The target is a type II toxin-antitoxin system HicA family toxin from Actinomycetes.

Target sequence: MKPQKSKDVRRFLESIGWVYLRNAKGSHEIWGEPDESVKLSVPFGHKEVQAGILTQLQNLGVQVPKEWK

Starting nanobody sequence: EVQLLESGGGEVQPGGSLRLSCAASGFTLSSYDMSWYRQAPGKQREWVSHIKPSGTTRYAESVKGRFTISRDNAKNTLYLQMSSLRAEDTAVYYCARYPDRYDVGGPVWGQGTLVTVKP

Here is the predicted structure of the unmutated complex.
Amino acid sequence: MKPQKSKDVRRFLESIGWVYLRNAKGSHEIWGEPDESVKLSVPFGHKEVQAGILTQLQNLGVQVPKEWK
Amino acid sequence: EVQLLESGGGEVQPGGSLRLSCAASGFTLSSYDMSWYRQAPGKQREWVSHIKPSGTTRYAESVKGRFTISRDNAKNTLYLQMSSLRAEDTAVYYCARYPDRYDVGGPVWGQGTLVTVKP
């Protein structure tokens, strides 16, 4: 998994129907399904989202773009 | 002042229909993710349906095919058309605005409107 620009990750989460839910510690934002059944804390305070976070998204069952791999 | 005001609740027989309205003021409704929730007595609040700014809609499995979320942007109003109502649909229904990540603020909730499906 390759690091991705935070704006591209946000755009992708929006495209799959995820919503911003709330802020979290460390300049993280909580995003997830509207019903919060699936959600993730994402360090959107940085310019890039690192591979570890993108792998967590995939582990939640989200089909990430092929170009991230 | 940002406000949501639900209306249209009432008593209905099983198999009946109701349309709920959620009048929004203080913001442009079509710019926000919006949902309907419901809470039956003694139960936790349950998500029902969602509409994105794009107009894309989603539904809880328990209401899919029976409920339709929609909006009228000119009236700044969100709707929930409910049909084939069942006793288990009895609840207070709330509309909610999800937060805007660019503005400070949490979710915005209405006061709720009661729907009672009588046997």
């Amino acid at each position: 998994m390759k690091p991705q620009k935070s704006k591209d990750v946000r755009r992708f989460l929006e495209s799959i129907g995820w919503v911003y839910l709330r802020n979290a510690k460390g300049s993280h934002e909580i995003w997830g399904e509207p019903d919060e059944s699936v959600k993730l804390s994402v360090p959107f305070g940085h310019k890039e989202v690192q591979a570890g976070i993108l792998t967590q998204l995939q582990n939640l069952g989200v089909q990430v773009p092929k170009e991230w791999k | 002042e940002v406000q949501l005001l639900e209306s249209g609740g009432g008593e209905v027989q099983p198999g009946g229909s109701l349309r709920l309205s959620c009048a929004a003021s203080g913001f442009t409704l079509s710019s926000y993710d919006m949902s309907w929730y419901r809470q039956a007595p003694g139960k936790q609040r349950e998500w029902v349906s969602h509409i994105k700014p794009s107009g894309t809609t989603r539904y809880a499995e328990s209401v899919k095919g029976r409920f339709t979320i929609s909006r009228d942007n000119a009236k700044n109003t969100l709707y929930l058309q409910m049909s084939s109502l069942r006793a288990e649909d009895t609840a207070v229904y709330y509309c909610a605005r999800y937060p805007d990540r660019y503005d400070v603020g949490g979710p915005v909730w209405g006061q709720g409107t009661l729907v009672t499906v009588k046997p």

All structures and outcomes described here are computed predictions, and none has been tested experimentally.

In trial 1, p.Asp33Ala/p.Arg101Met (numbered sequentially along the chain) is predicted to weaken binding. Binder Asp33, in CDR1, rests against target Val19, while Arg101, in CDR3, lies against target Tyr20 and Arg10 and forms a salt bridge with Glu29. Methionine cannot make that bridge, but the variant has no reliable pose and either replacement could be responsible. The starting design remains the current lead.

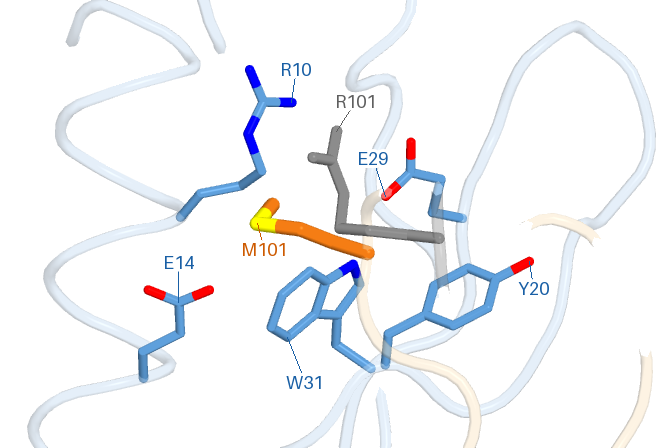
Close-up of p.Arg101Met laid onto the earlier pose, with the old side chain gray, the new one orange, and target Arg10, Tyr20 and Glu29 blue. These views use one predicted model apiece and draw its polar contacts as dashes; the text follows the consensus of the predictions, so the two can differ.

Trial 2, p.Asp100Ser/p.Val104Asp, is predicted to bind far more tightly. Within CDR3, position 100 only grazes target Tyr20 with either side chain. Val104 has no stable contact, whereas Asp104 lies against target Tyr20 and hydrogen bonds to it and to the Asn23 backbone. Elsewhere, binder His50 gains contact with target Val19, and binder Lys52 and Asp33 approach target Glu14. The new hydrogen bonds plausibly anchor the loop, though this trial cannot separate the two replacements. Both are carried forward.

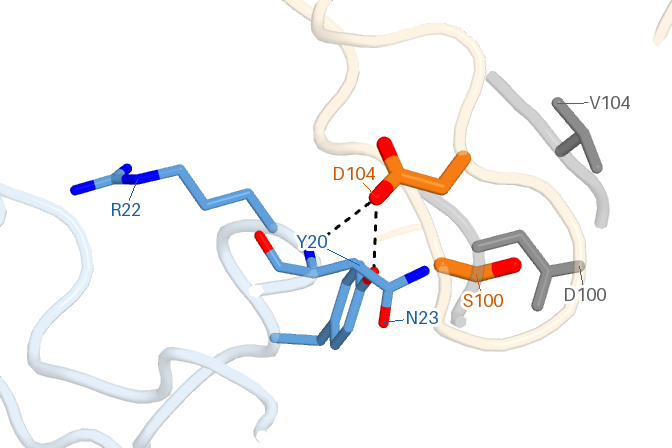
The p.Asp100Ser/p.Val104Asp replacements beside target Tyr20, Arg22 and Asn23.

With p.His50Asn/p.Arg101Tyr, trial 3 underperforms the current lead by a wide margin in silico. His50, in CDR2, sits against target Val19 and Pro34, and binder Arg101 pairs with target Glu29. Losing the histidine ring, the positive charge or both may explain why the variant cannot be placed with confidence.

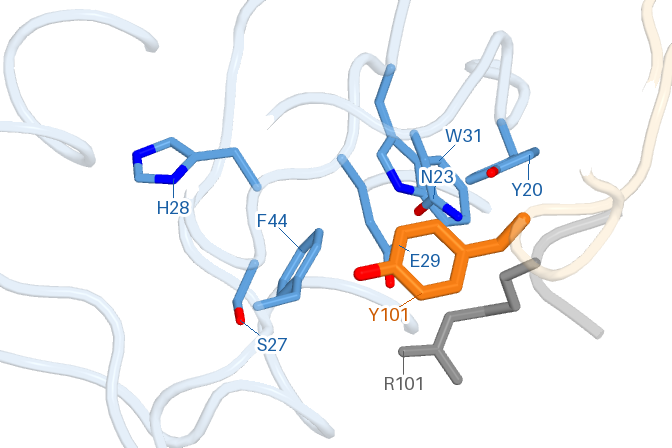
The p.Arg101Tyr replacement laid onto the earlier pose, near target Tyr20, Glu29 and Trp31.

Trial 4, p.Asp104Gly, is predicted to bind more weakly. Glycine gives up the hydrogen bonds to target Tyr20 and Asn23, and binder Lys52 loses a salt bridge with target Glu14. Binder Pro99 picks up target Leu21, and binder Asp33 no longer sits near target Glu14, but this apparently does not compensate. Since Ser100 is retained, the comparison supports a contribution from Asp104 itself, which stays.

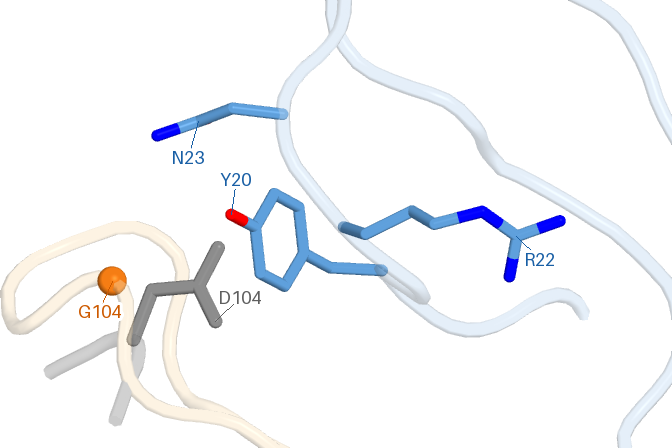
The p.Asp104Gly replacement with target Tyr20, Arg22 and Asn23.

In trial 5, p.Arg101Gln/p.Asp104Val is predicted to weaken binding greatly, and no dependable pose emerges. Glutamine is polar but has no charge to offer target Glu29, and a valine side chain cannot hydrogen bond to target Tyr20 or Asn23. CDR3 probably loses two polar anchors at once.

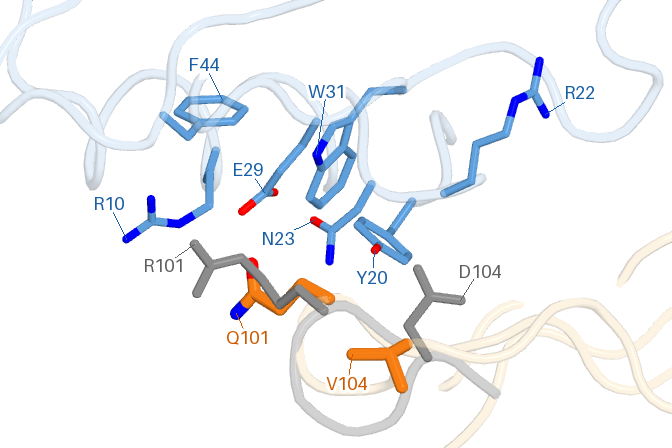
The p.Arg101Gln/p.Asp104Val replacements laid onto the earlier pose, with target Tyr20, Asn23 and Glu29.

Trial 6 introduces p.Arg58Lys in CDR2 and outperforms the current lead in silico. The arginine's only contact is a salt bridge with target Glu33. Lysine keeps it, adds a hydrogen bond to the target's Ile16 backbone, and settles against Gly17 and Pro34. Its compact ammonium tip may fit closer to the target than the broad guanidinium does. Lys58 joins Ser100 and Asp104 in the current lead.

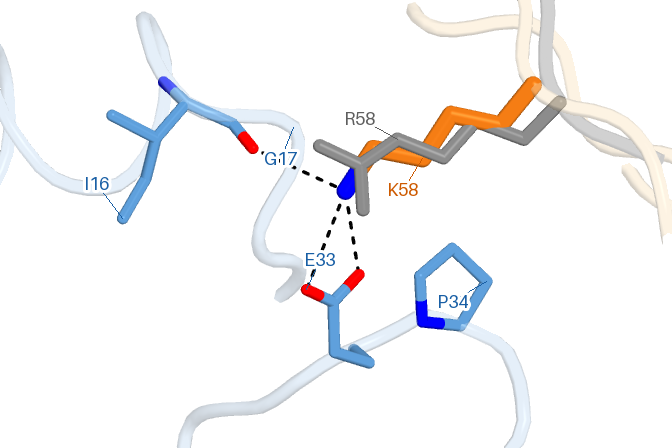
The p.Arg58Lys replacement among target Ile16, Gly17, Glu33 and Pro34.

The variant in trial 7, p.Tyr98Val, is predicted to bind much more weakly. Tyr98, in CDR3, covers target Val19, Leu21 and Pro34 and hydrogen bonds to the Pro34 backbone. Valine is hydrophobic but has no hydroxyl and is probably too short to span this patch. The variant's position on the target is uncertain.

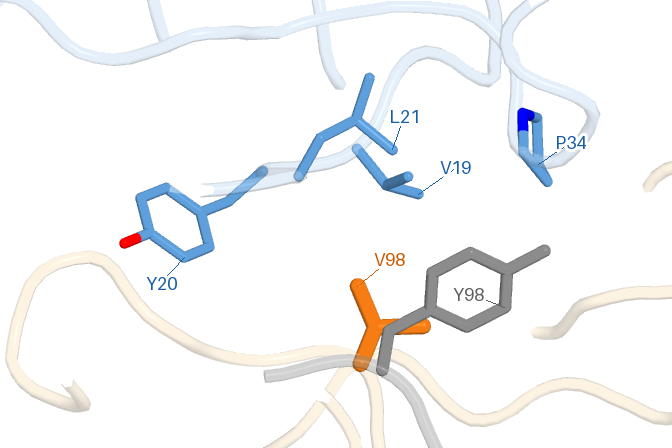
The p.Tyr98Val replacement with target Val19, Leu21 and Pro34.

Trial 8, p.Lys58Trp, underperforms heavily in silico. Tryptophan touches only target Gly17, giving up the Glu33 salt bridge, the Ile16 hydrogen bond and the Pro34 contact. The bridge between binder Lys52 and target Glu14 also disappears. A large neutral ring seems a poor substitute for a flexible cation here, and Lys58 is kept.

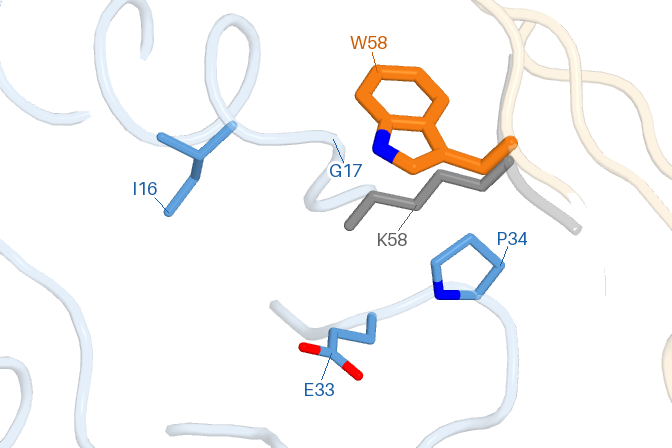
The p.Lys58Trp replacement with target Ile16, Gly17, Glu33 and Pro34.

In trial 9, p.His50Asp is predicted to weaken binding sharply. The histidine's contacts with target Val19 and Pro34 give way to an unreliable pose. A likely reason is that aspartate offers less surface and would have to shed water from its carboxylate to sit against these nonpolar residues.

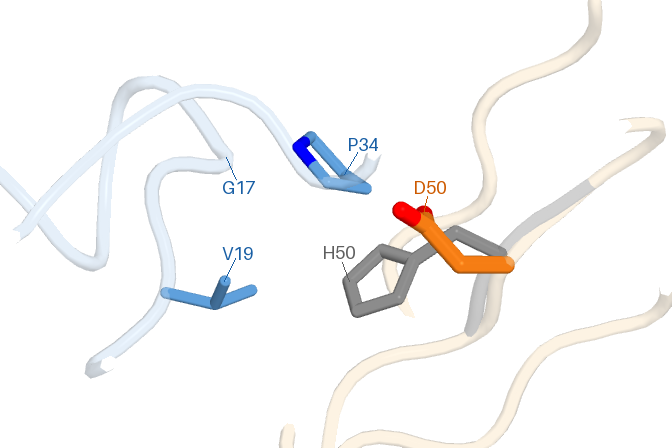
The p.His50Asp replacement laid onto the earlier pose, near target Gly17, Val19 and Pro34.

Trial 10 combines p.Lys52Tyr/p.Tyr98Ile and is predicted to bind far more weakly, with no convincing placement. Lys52, in CDR2, runs along target Gly17, pairs with Glu14 and hydrogen bonds to the Trp18 backbone. Tyrosine there removes the charge, while isoleucine at 98 removes the ring covering target Val19, Leu21 and Pro34. Their shares of the loss cannot be separated here.

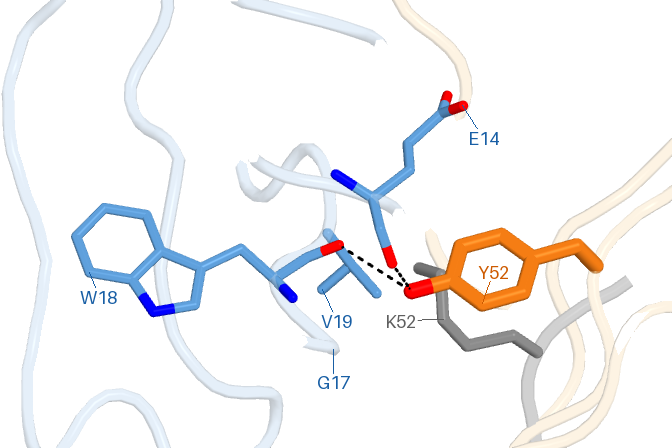
The p.Lys52Tyr replacement with target Glu14, Gly17 and Trp18.

Carrying p.Asp33Ile/p.Lys58Phe, trial 11 greatly underperforms in silico. Isoleucine might suit target Val19 and would remove an acid close to target Glu14, but phenylalanine cannot reproduce the lysine's polar contacts with target Glu33 and Ile16. The result resembles trial 8, although without a trustworthy pose or a single replacement, the effect of Ile33 is unknown.

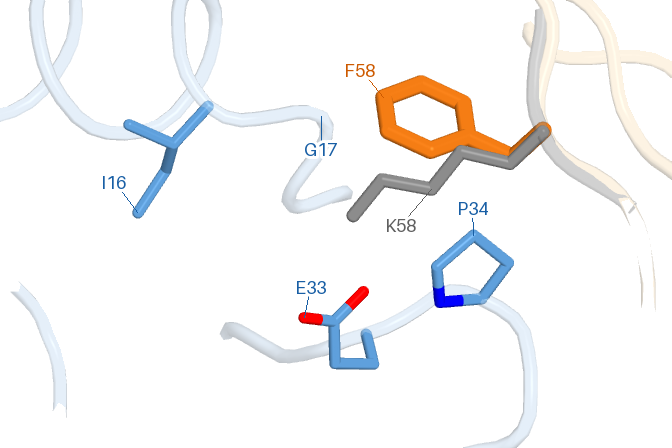
The p.Lys58Phe replacement laid onto the earlier pose, with target Ile16, Glu33 and Pro34.

In trial 12, p.Lys52Leu/p.Pro99Val is predicted to weaken binding severely, leaving the complex poorly defined. Leucine cannot make the lysine's bonds to target Glu14 and Trp18. Binder Pro99 leans on target Tyr20 and restricts the CDR3 backbone, so valine may also disturb the loop.

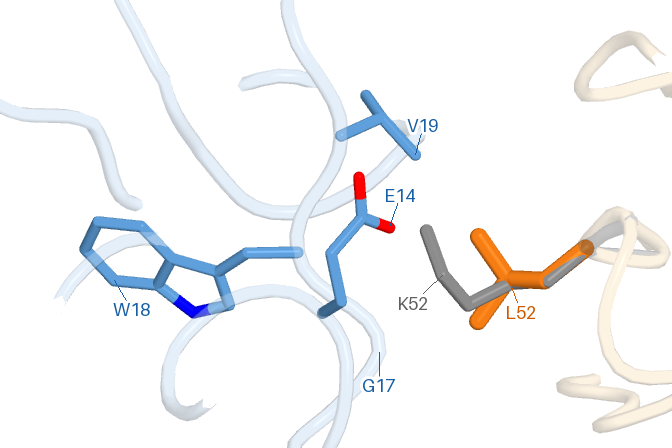
The p.Lys52Leu replacement laid onto the earlier pose, beside target Glu14, Gly17 and Trp18.

Trial 13, p.Ser100Asp/p.Asp104Phe, is predicted to bind much more weakly and cannot be positioned reliably. Binder Ser100 only brushes target Tyr20, so the loss of the Asp104 hydrogen bonds to target Tyr20 and Asn23 is the readier explanation. The bulk of phenylalanine or the restored charge at 100 could also contribute.

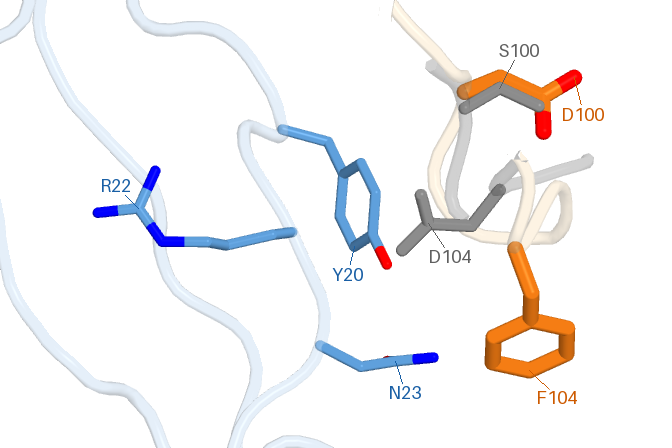
The p.Ser100Asp/p.Asp104Phe replacements laid onto the earlier pose, with target Tyr20, Arg22 and Asn23.

On its own, p.Pro99Ile in trial 14 underperforms by a large margin in silico. Proline's contact with target Tyr20 is lost along with any clear pose. Isoleucine is also nonpolar, so that contact alone does not explain the result. Proline may instead hold CDR3 in a shape that presents the binder's Tyr98 and Arg101.

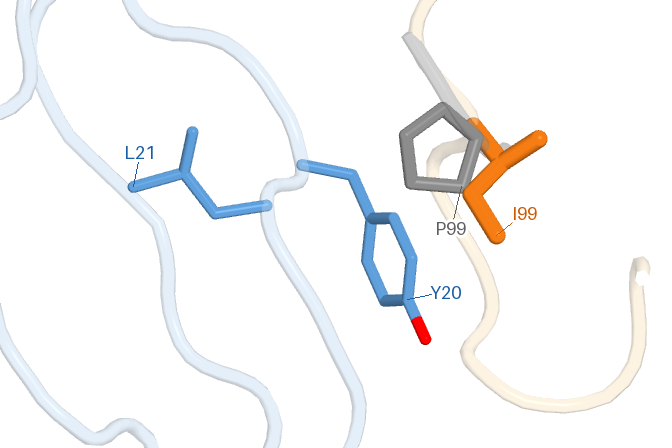
The p.Pro99Ile replacement laid onto the earlier pose, near target Tyr20 and Leu21.

Trial 15, p.Tyr98Ile, is predicted to weaken binding greatly, showing that this half of trial 10 is damaging by itself. Isoleucine is larger than valine but likewise yields no reliable pose. It presumably matches neither the ring's reach across target Val19, Leu21 and Pro34 nor the tyrosine's hydrogen bond.

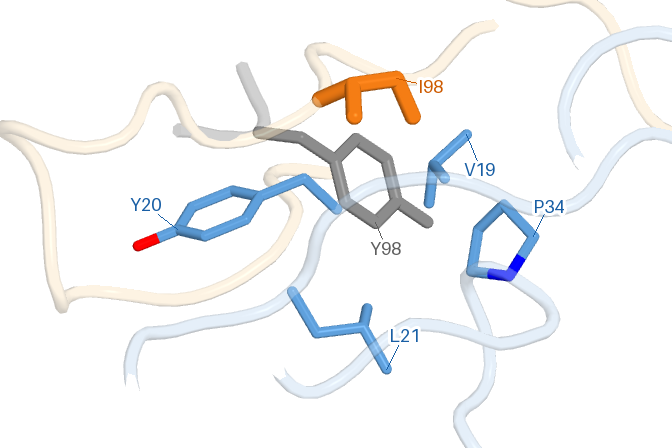
The p.Tyr98Ile replacement beside target Val19, Leu21 and Pro34.

With p.Tyr98Leu/p.Ser100Lys, trial 16 is predicted to bind far more weakly, and its pose is again uncertain. Leucine replaces the ring over target Val19, Leu21 and Pro34, and lysine adds charge at a position that scarcely reaches target Tyr20. Losing tyrosine fits the earlier results at 98, but an effect of Lys100 cannot be excluded.

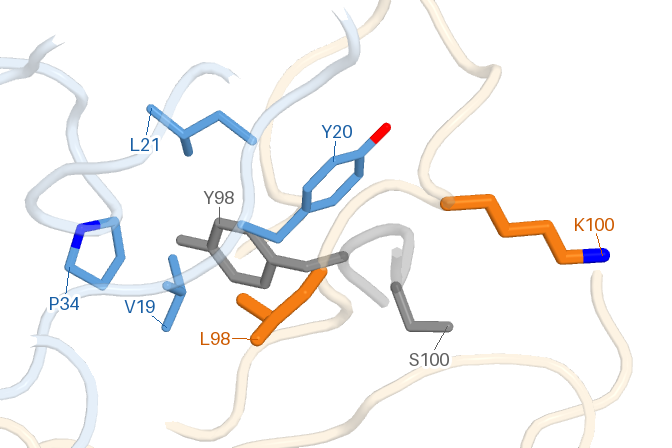
The p.Tyr98Leu/p.Ser100Lys replacements with target Val19, Tyr20, Leu21 and Pro34.

The best design overall is that of trial 6. It differs from the start by p.Arg58Lys/p.Asp100Ser/p.Val104Asp, has a confidently modelled interface, and is predicted to bind far more tightly.

Final nanobody sequence: EVQLLESGGGEVQPGGSLRLSCAASGFTLSSYDMSWYRQAPGKQREWVSHIKPSGTTKYAESVKGRFTISRDNAKNTLYLQMSSLRAEDTAVYYCARYPSRYDDGGPVWGQGTLVTVKP

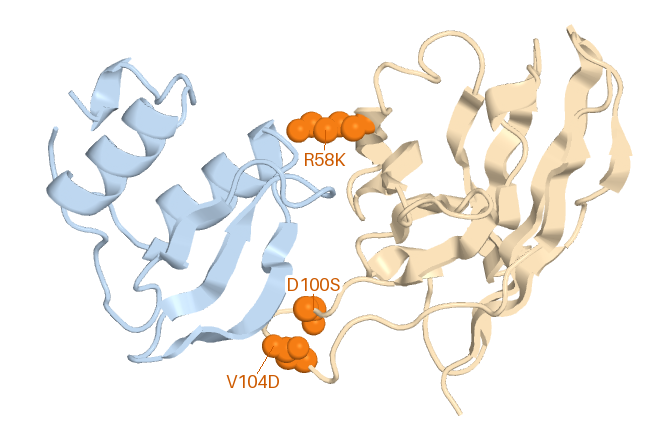
The whole final complex, with the target pale blue, the binder pale orange, and side chains that differ from the start as orange spheres.

Against this target, the predictions favor rings over the nonpolar patch of Val19, Leu21 and Pro34, supplied by binder Tyr98 and His50. The binder's framework Tyr37 and Trp47 also meet target Pro34, although neither is varied. Around that center they favor positive side chains facing the target's glutamates: Lys52 at Glu14, Arg101 at Glu29, and Lys58, in preference to arginine, at Glu33. The evidence is firmest for Lys58, since positions 52 and 101 change only alongside others. Near target Tyr20, they favor the binder's rigid Pro99 and an aspartate at 104 that can also reach the target's Asn23 backbone. Preferences at binder positions 33 and 100 remain unresolved.

The predictions argue against aliphatic residues at 98, an acid at 50, replacing the proline at 99, glycine or hydrophobic residues at 104, and trading the interface cations for neutral side chains.